Changing an antibody Fv against Dixin, residue by residue

The target was Dixin, a DIX-domain protein, here from a protostome. Its site comprised a partly hydrophobic patch of beta strands and an adjoining loop.

Target sequence: MERTSTCNNTDGTINKKEKRCSNASNEPFTKVIYFTDRTVTPFMSCINKRLGDVTLRDFKTLFDRPGNFRFHFKSHDPEYGLVKEEILNDDDSLPGVDGKIIAWVEEDLD

Starting Fv: VH: QVQLVQSGAEVKKPGSSVKVSCKASGGTSDNYAISWVRQAPGQGLEWMGRIIPIIDMANYAQKFQGRVTITADKSTSTAYMELSSLRSEDTAVYYCAREDLGPPSIGGDGGMDVWGQGTAVTVSS VL: DIQMTQSPSSLSASVGDRVTITCRASQSISRYLSWYQQKPGKAPKLLIYAASRLQSGVPSRFSGSGSGTDFTLTITSLQPEDFATYYCQQDSKLPITFGQGTKVEIK

In silico complex, binder last:
Amino acid sequence: MERTSTCNNTDGTINKKEKRCSNASNEPFTKVIYFTDRTVTPFMSCINKRLGDVTLRDFKTLFDRPGNFRFHFKSHDPEYGLVKEEILNDDDSLPGVDGKIIAWVEEDLD
Amino acid sequence: QVQLVQSGAEVKKPGSSVKVSCKASGGTSDNYAISWVRQAPGQGLEWMGRIIPIIDMANYAQKFQGRVTITADKSTSTAYMELSSLRSEDTAVYYCAREDLGPPSIGGDGGMDVWGQGTAVTVSS
Amino acid sequence: DIQMTQSPSSLSASVGDRVTITCRASQSISRYLSWYQQKPGKAPKLLIYAASRLQSGVPSRFSGSGSGTDFTLTITSLQPEDFATYYCQQDSKLPITFGQGTKVEIK
């Protein structure tokens, strides 16, 4: 990174134009890019854990919306290559691609 | 402050290709989508496609699928649009435009907030 | 594709007038609508995003409203620099689409 930036997962007090999340204390973090049903432009934020430690519960805390949702994550499948993998259990770790979590959040209207 | 600077005007023959560049200056991050939008003389704005470099995703309007390729070079902060099999109706000004990515309450609500100056492409028969 | 239809296609107005431009989407786009101003020979400039949010540096005489399919851009006291063409744009679904434009001219 050419510049220091701050994480945008706080209550909108951080400059929206500046950056991907980072942390001056060198604590681990994972970039999260996610799409919703409502718009074609994804949102970008971060979770202050290394990729292997990020769970669906962590993502739901970031997303923080009322309602029922389904969550799919970009993942490498040994047979089919890049796929969207649905994660159901809050304690399951999330897959990543190139060190990032890429997600699709769908409203579950059932 | 971020600016998008595009390559210069081009005159092309039918059947050829054009590749337009769009370089970000004044501080760069991976937190943007780059769209390409064209405007024929006296006409409105037409979205051609976009790239989201951080996730290596490109999307194209169906009208241009198969003729347009949009790429990005992160090391030079430059996006490219290449349009092939040019015809006279491709005569237009081609703009790149940038949309900030961010959390829903801040920057991720849409809007192309920075535009290049435009690149005029003339396809002469 | 989502069609965006602006009304009127053109209008004539005087400095100080209140100008209202409408934009209708062929299906719901929630609040994912932006307004742009374009002057001849220049790139478009973002005025309003998310239907009603004013872009930084844009005068407060510009405002946007609406949700779903019907949206409005209002200029409460038209200034000489506001004579331009205005476009709405949705980004709810791909492909991203623009309205056909509304030209605001000196009366």
């Amino acid at each position: 990174m050419e510049r220091t930036s701050t994480c945008n997962n706080t209550d909108g007090t951080i400059n929206k134009k500046e950056k991907r999340c980072s942390n001056a204390s060198n604590e681990p973090f994972t970039k999260v890019i996610y799409f919703t049903d409502r718009t074609v432009t994804p949102f970008m934020s971060c979770i202050n854990k290394r990729l292997g430690d990020v769970t669906l519960r962590d993502f739901k805390t970031l997303f923080d919306r009322p309602g029922n949702f389904r969550f799919h994550f970009k993942s490498h499948d040994p047979e089919y290559g890049l796929v969207k993998e649905e994660i159901l259990n809050d304690d399951d770790s999330l897959p990543g691609v190139d060190g990032k979590i890429i997600a699709w959040v769908e409203e579950d209207l059932d | 402050q971020v600016q998008l600077v595009q390559s210069g005007a081009e005159v092309k023959k039918p059947g050829s290709s054009v590749k337009v560049s769009c370089k970000a200056s004044g501080g760069t991050s991976d937190n943007y989508a780059i769209s390409w939008v064209r405007q024929a003389p006296g006409q409105g704005l037409e979205w051609m496609g976009r790239i989201i470099p951080i996730i290596d995703m490109a999307n194209y309007a169906q009208k241009f699928q198969g003729r347009v390729t949009i790429t990005a070079d992160k090391s030079t902060s430059t996006a490219y649009m290449e349009l092939s099999s040019l015809r006279s109706e491709d005569t237009a000004v081609y703009y790149c435009a940038r949309e900030d990515l961010g959390p829903p309450s801040i920057g991720g609500d849409g809007g192309m907030d920075v535009w290049g100056q435009g690149t005029a492409v003339t396809v002469s028969s | 594709d989502i069609q965006m239809t602006q009304s009127p296609s053109s209008l004539s107005a005087s400095v100080g007038d209140r100008v209202t431009i409408t934009c209708r989407a062929s299906q719901s786009i929630s609040r994912y609508l932006s307004w742009y101003q374009q002057k001849p020979g220049k790139a478009p400039k973002l005025l309003i995003y998310a239907a009603s949010r004013l872009q930084s540096g844009v005068p407060s005489r510009f405002s946007g409203s609406g949700s779903g399919t019907d949206f409005t851009l209002t200029i409460t006291s038209l200034q000489p620099e506001d004579f331009a063409t205005y476009y709405c744009q949705q980004d709810s679904k791909l492909p991203i689409t623009f309205g056909q434009g509304t030209k605001v001219e000196i009366k």

All structures were computed, and every effect on binding was estimated from those models rather than measured. Numbering runs sequentially along each chain. Binder residues carry the prefix VH or VL, and unprefixed residues are the target's.

In the starting model, CDR-H2 covered I33, F35 and I102, CDR-H3 ran alongside T41 to M44, and the VL loops met R38, T39 and V40. A script made each variant from the incumbent, the best design so far.

The first variant combined VH P104→I with VH M112→L. The proline had rested on F43, while the methionine had no consistent target contact. Predicted affinity decreased sharply. No reliable binding arrangement emerged, so the contacts offered no explanation, although losing proline's rigid ring may have loosened CDR-H3.

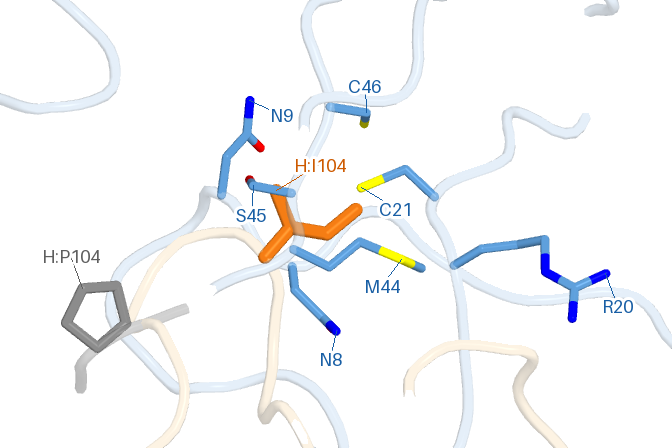
VH P104→I is overlaid on the earlier pose near M44, S45 and C46, with the old side chain gray, the new one orange and target residues blue. The close-ups each come from a single predicted structure, whose polar contacts are dashed; a bond that most other predictions lack is treated as absent in the text.

VH R50→H and VL D91→N came next. Both original residues had hydrogen-bonded to the V40 backbone, and the aspartate's main chain also to T39. The pair was predicted to be very harmful. The Fv could not be placed with confidence, which left the cause unresolved.

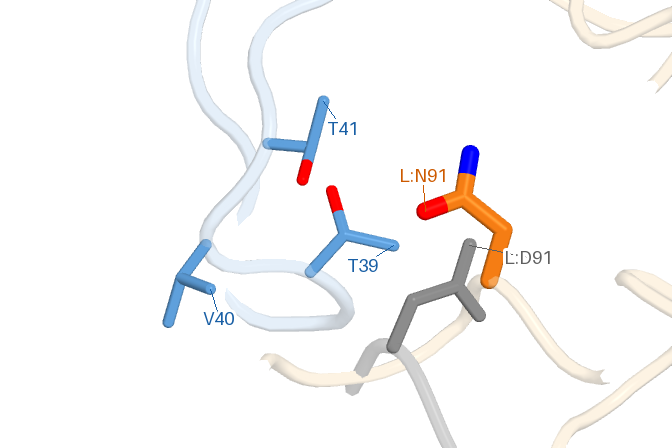
VL D91→N is shown beside T39, V40 and T41.

VH I106→P and VL K93→I altered peripheral residues, the first grazing I14 and the second D37 and V40. Predicted affinity decreased. The Fv shifted, with the proline finding no lasting partner and the new isoleucine only brushing V40. Such faint contacts explained little.

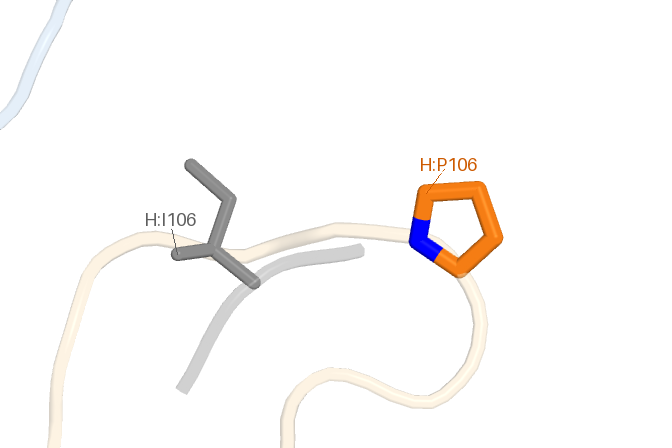
VH I106→P appears with the old binder overlaid on the new pose and no target residue near enough to draw.

VL Y32→V accompanied VL D91→Y. The original tyrosine had lain against R38 and T39, and the aspartate's backbone had bonded to T39 and V40. Predicted affinity increased, and this variant became the incumbent. The valine still touched T39, and VL Y91 kept the backbone bonds, which need no particular side chain. Neither change could be credited separately.

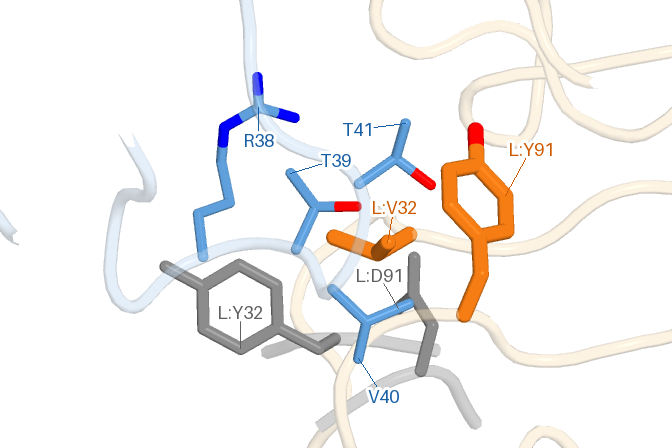
VL D91→Y and VL Y32→V are shown with R38 through T41.

VH I55→F and VH P104→K replaced an isoleucine seated on I33, F35 and I102 and the proline on F43. A large decrease in predicted affinity followed. In a shifted pose, the phenylalanine kept I33 and I102 but traded F35 for M44 and K100, the lysine merely grazed E18, and VH D100 lost a salt bridge to R20. Poorer packing on the target's aromatic rings was a plausible cause.

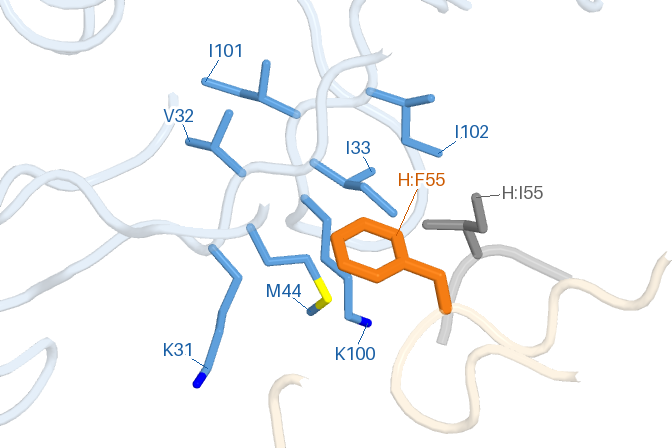
VH I55→F is shown among I33, M44, K100 and I102.

VH I54→V was then paired with VH I55→R. The first isoleucine had contacted M44 and K100, the second I33, F35 and I102. This combination was predicted to be severely harmful and gave no trustworthy pose. Placing a charge on the hydrophobic patch was the likely difficulty, since shedding its water is costly.

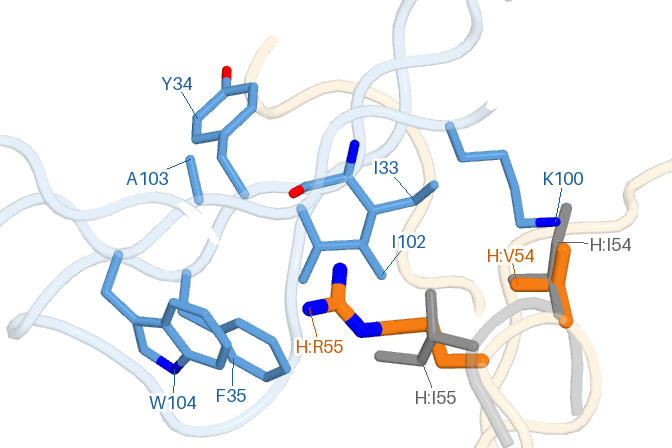
VH I55→R and VH I54→V are overlaid on the earlier pose near I33, F35, K100 and I102.

VL S30→W changed only a serine that had no regular contact with the target. It was predicted to be helpful and was carried forward. The tryptophan reached R38, probably because its broad ring offered the long arginine side chain a surface that serine could not.

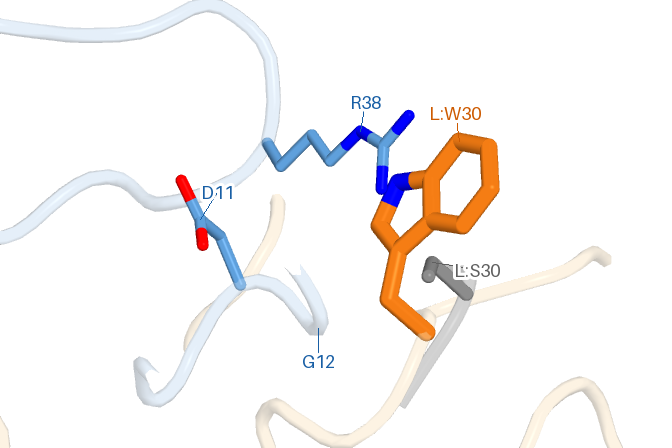
VL S30→W is shown with D11, G12 and R38.

VH P103→D and VL Y91→M replaced a proline lying against E18 and a tyrosine whose backbone bonded to T39 and V40. Predicted affinity increased, and both changes entered the incumbent. The methionine preserved those bonds, and the aspartate only skimmed F43. As the Fv resettled, however, VH G102 gained a backbone bond to P42, VH P104 reached S45 and VH I54 reached K31. The benefit may therefore have been indirect.

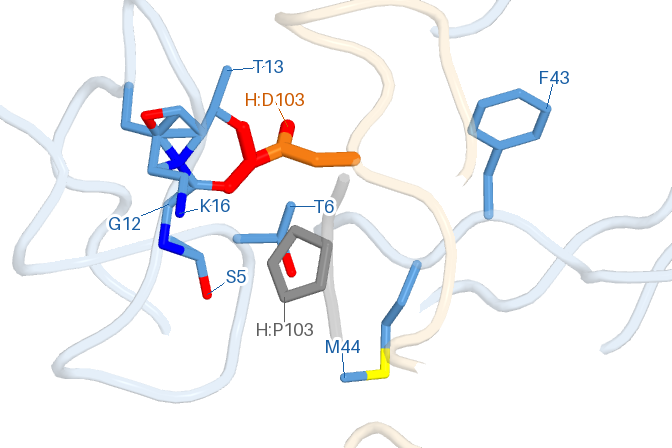
VH P103→D is shown near K16, F43 and M44.

VH I106→H altered a residue that by now had no stable partner. The change was predicted to be harmless, but without a gain it was not kept. Histidine likewise found no partner, suggesting that this side chain contributed little, although VH P104 exchanged S45 for Y34.

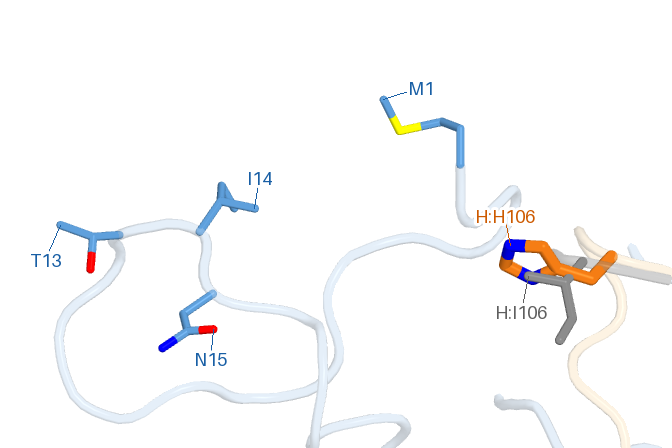
VH I106→H is shown near T13, I14 and N15.

VL W30→R and VL K93→G replaced the tryptophan on R38 and a lysine at the edge of V40. Predicted affinity was about unchanged, and the incumbent stayed. The arginine lay against R38 despite their like charges, and the glycine still grazed V40. The pose moved, breaking the bonds from VH D109 to T39 and VL S92 to R38. A long side chain apparently could stand in for the ring.

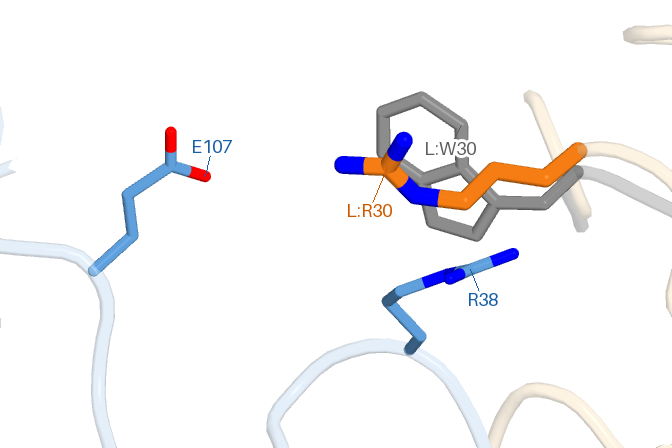
VL W30→R is shown with R38 and E107.

VH R50→H was next made alone. The arginine had both pressed against V40 and bonded to its backbone. Predicted affinity decreased. Histidine made no persistent contact, and the displaced Fv lost packing at K31, T41 and S45. Arginine's reach as a hydrogen-bond donor probably helped to position the wider interface.

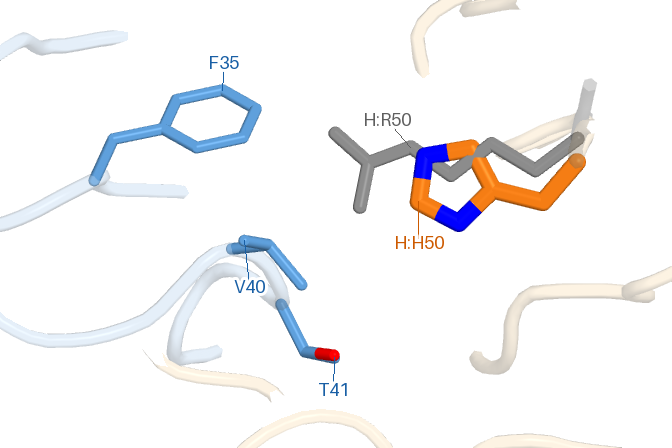
VH R50→H is shown with F35, V40 and T41.

VL W30→R returned alongside VL S92→D. The tryptophan had covered R38, and the serine had bonded to its backbone. Together the changes were predicted to be harmful. The new arginine touched R38 and bonded to the D37 and R38 backbones, but the aspartate scarcely met the loop. The shifted Fv gained contacts with R20 while losing others with T39 and V40. Because this arginine had been tolerated earlier, suspicion fell on the aspartate.

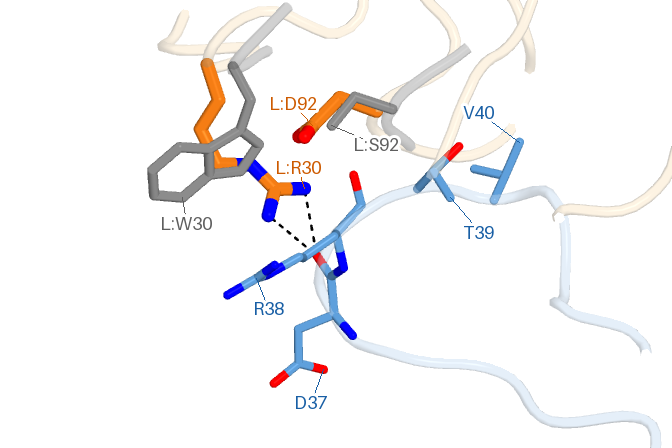
VL W30→R and VL S92→D are shown with D37 through V40.

VH D103→L and VL M91→D replaced the aspartate skimming F43 and the methionine bonded through its backbone to T39 and V40. Predicted affinity decreased. The leucine made only glancing contacts, VL D91 held V40 but lost the T39 bond, and VH P104 left F43. Either loss might have mattered, though the same aspartate had managed the T39 bond in the starting design.

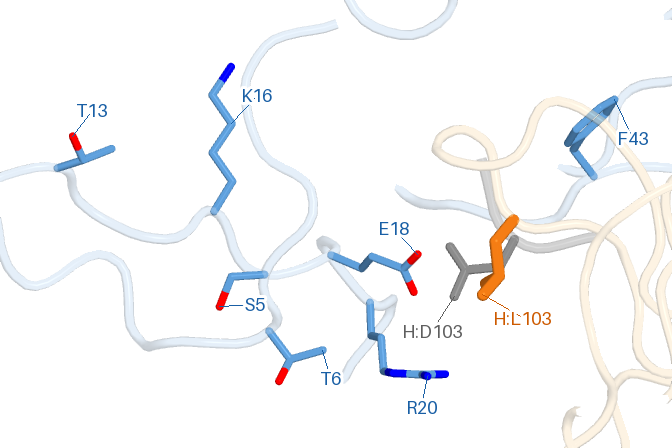
VH D103→L is shown near E18, R20 and F43.

VH R50→L and VH P104→V changed the arginine holding V40 and the proline spanning F43 and S45. The pair was predicted to be harmful. The leucine hardly reached V40 and T41, and the valine moved to K17. VH G102 lost its backbone bonds to P42 and M44, although VH L101 picked up the latter. Leucine's inability to hydrogen-bond and a slipped CDR-H3 could both have contributed.

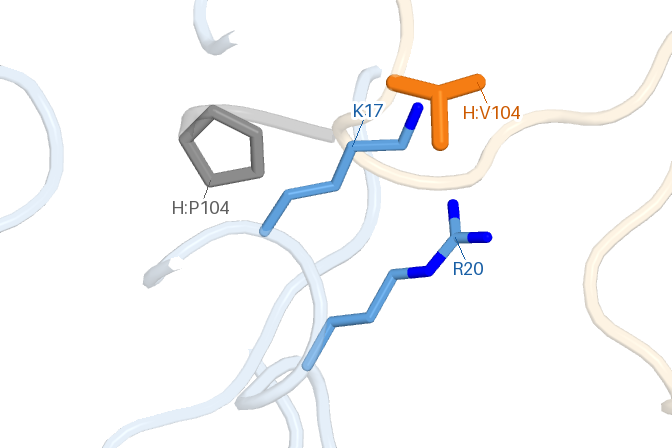
VH P104→V appears near K17 and R20, with the old binder overlaid on the new pose.

VH I106→L and VL V32→F involved an isoleucine with no regular partner and the valine touching T39. Predicted affinity held roughly level, so neither was adopted. The leucine met K16 and the phenylalanine covered R38 and T39. Gains there and at K31 and Y34 may have been offset as VH R50 lost its V40 packing and VH D109 its T39 bond.

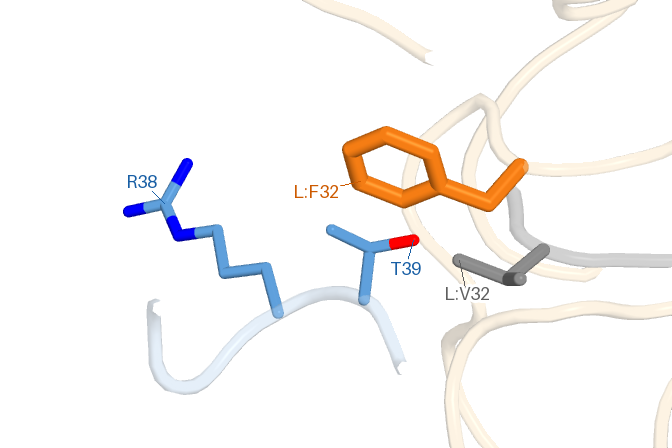
VL V32→F is shown beside R38 and T39.

VH P104→V and VL W30→G replaced the proline on F43 and S45 and the tryptophan on R38. The result was a decrease in predicted affinity. In the altered pose, the valine only brushed the surface around F43, and glycine had no side chain to offer R38. Lost packing at either place could have been responsible.

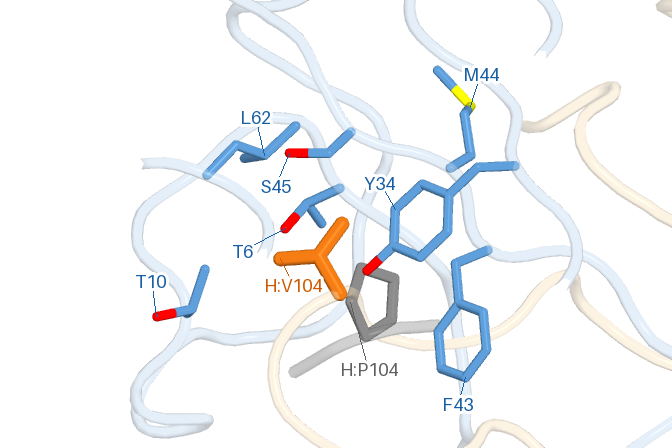
VH P104→V is shown with Y34, F43, M44, S45 and L62.

VH I54→V, on its own, shortened a side chain lying against K31 and K100. It was predicted to be harmless but did not displace the incumbent. The valine contacted I33 and K100, so a smaller hydrophobic residue seemed sufficient. This pointed to VH I55→R as the damaging member of the earlier pair.

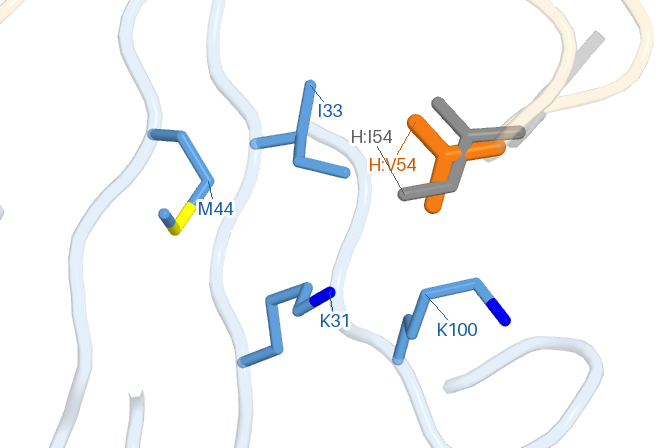
VH I54→V is shown with K31, I33, M44 and K100.

The best design overall carried VH P103→D, VL S30→W, VL Y32→V and VL D91→M, the last by way of tyrosine. Its predicted affinity had increased greatly over the start, and its interface was modelled with confidence.

Final Fv: VH: QVQLVQSGAEVKKPGSSVKVSCKASGGTSDNYAISWVRQAPGQGLEWMGRIIPIIDMANYAQKFQGRVTITADKSTSTAYMELSSLRSEDTAVYYCAREDLGDPSIGGDGGMDVWGQGTAVTVSS VL: DIQMTQSPSSLSASVGDRVTITCRASQSIWRVLSWYQQKPGKAPKLLIYAASRLQSGVPSRFSGSGSGTDFTLTITSLQPEDFATYYCQQMSKLPITFGQGTKVEIK

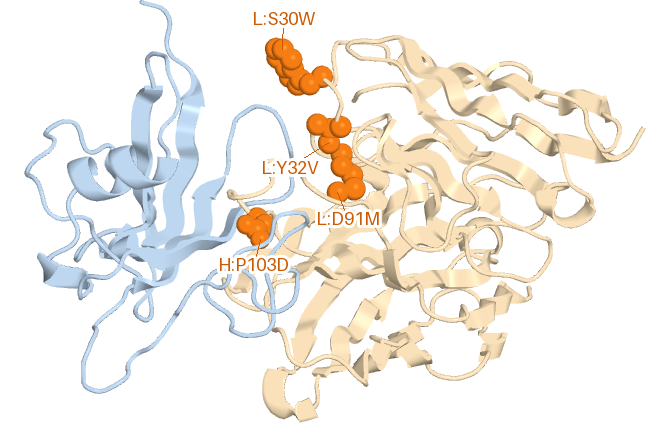
The whole final complex is shown with the target pale blue, the binder pale orange and side chains that differ from the start as orange spheres.

The predictions favored a binder that covered the hydrophobic strands while hydrogen-bonding to the target's exposed backbone. On the strands, this meant an aliphatic VH I55 over I33, F35 and I102, supported by VH I52 and VH M57, with isoleucine or valine at VH 54. In CDR-H3, VH G102 paired with the P42 and M44 backbones, and VH P104 lay on F43 and S45. Every variant lacking that proline fared worse, although each also carried another change.

Along the target's loop, the models favored arginine at VH 50 to reach V40 and a large side chain, such as tryptophan, at VL 30 against R38. VL 91 bonded through its backbone and accepted tyrosine or methionine, while VL 32 accepted valine or phenylalanine. The clearest thing to avoid was shortening VH R50. On the less direct evidence of paired changes, the predictions also disfavored charge or an aromatic ring at VH 55, aspartate at VL 92 and any replacement of VH P104.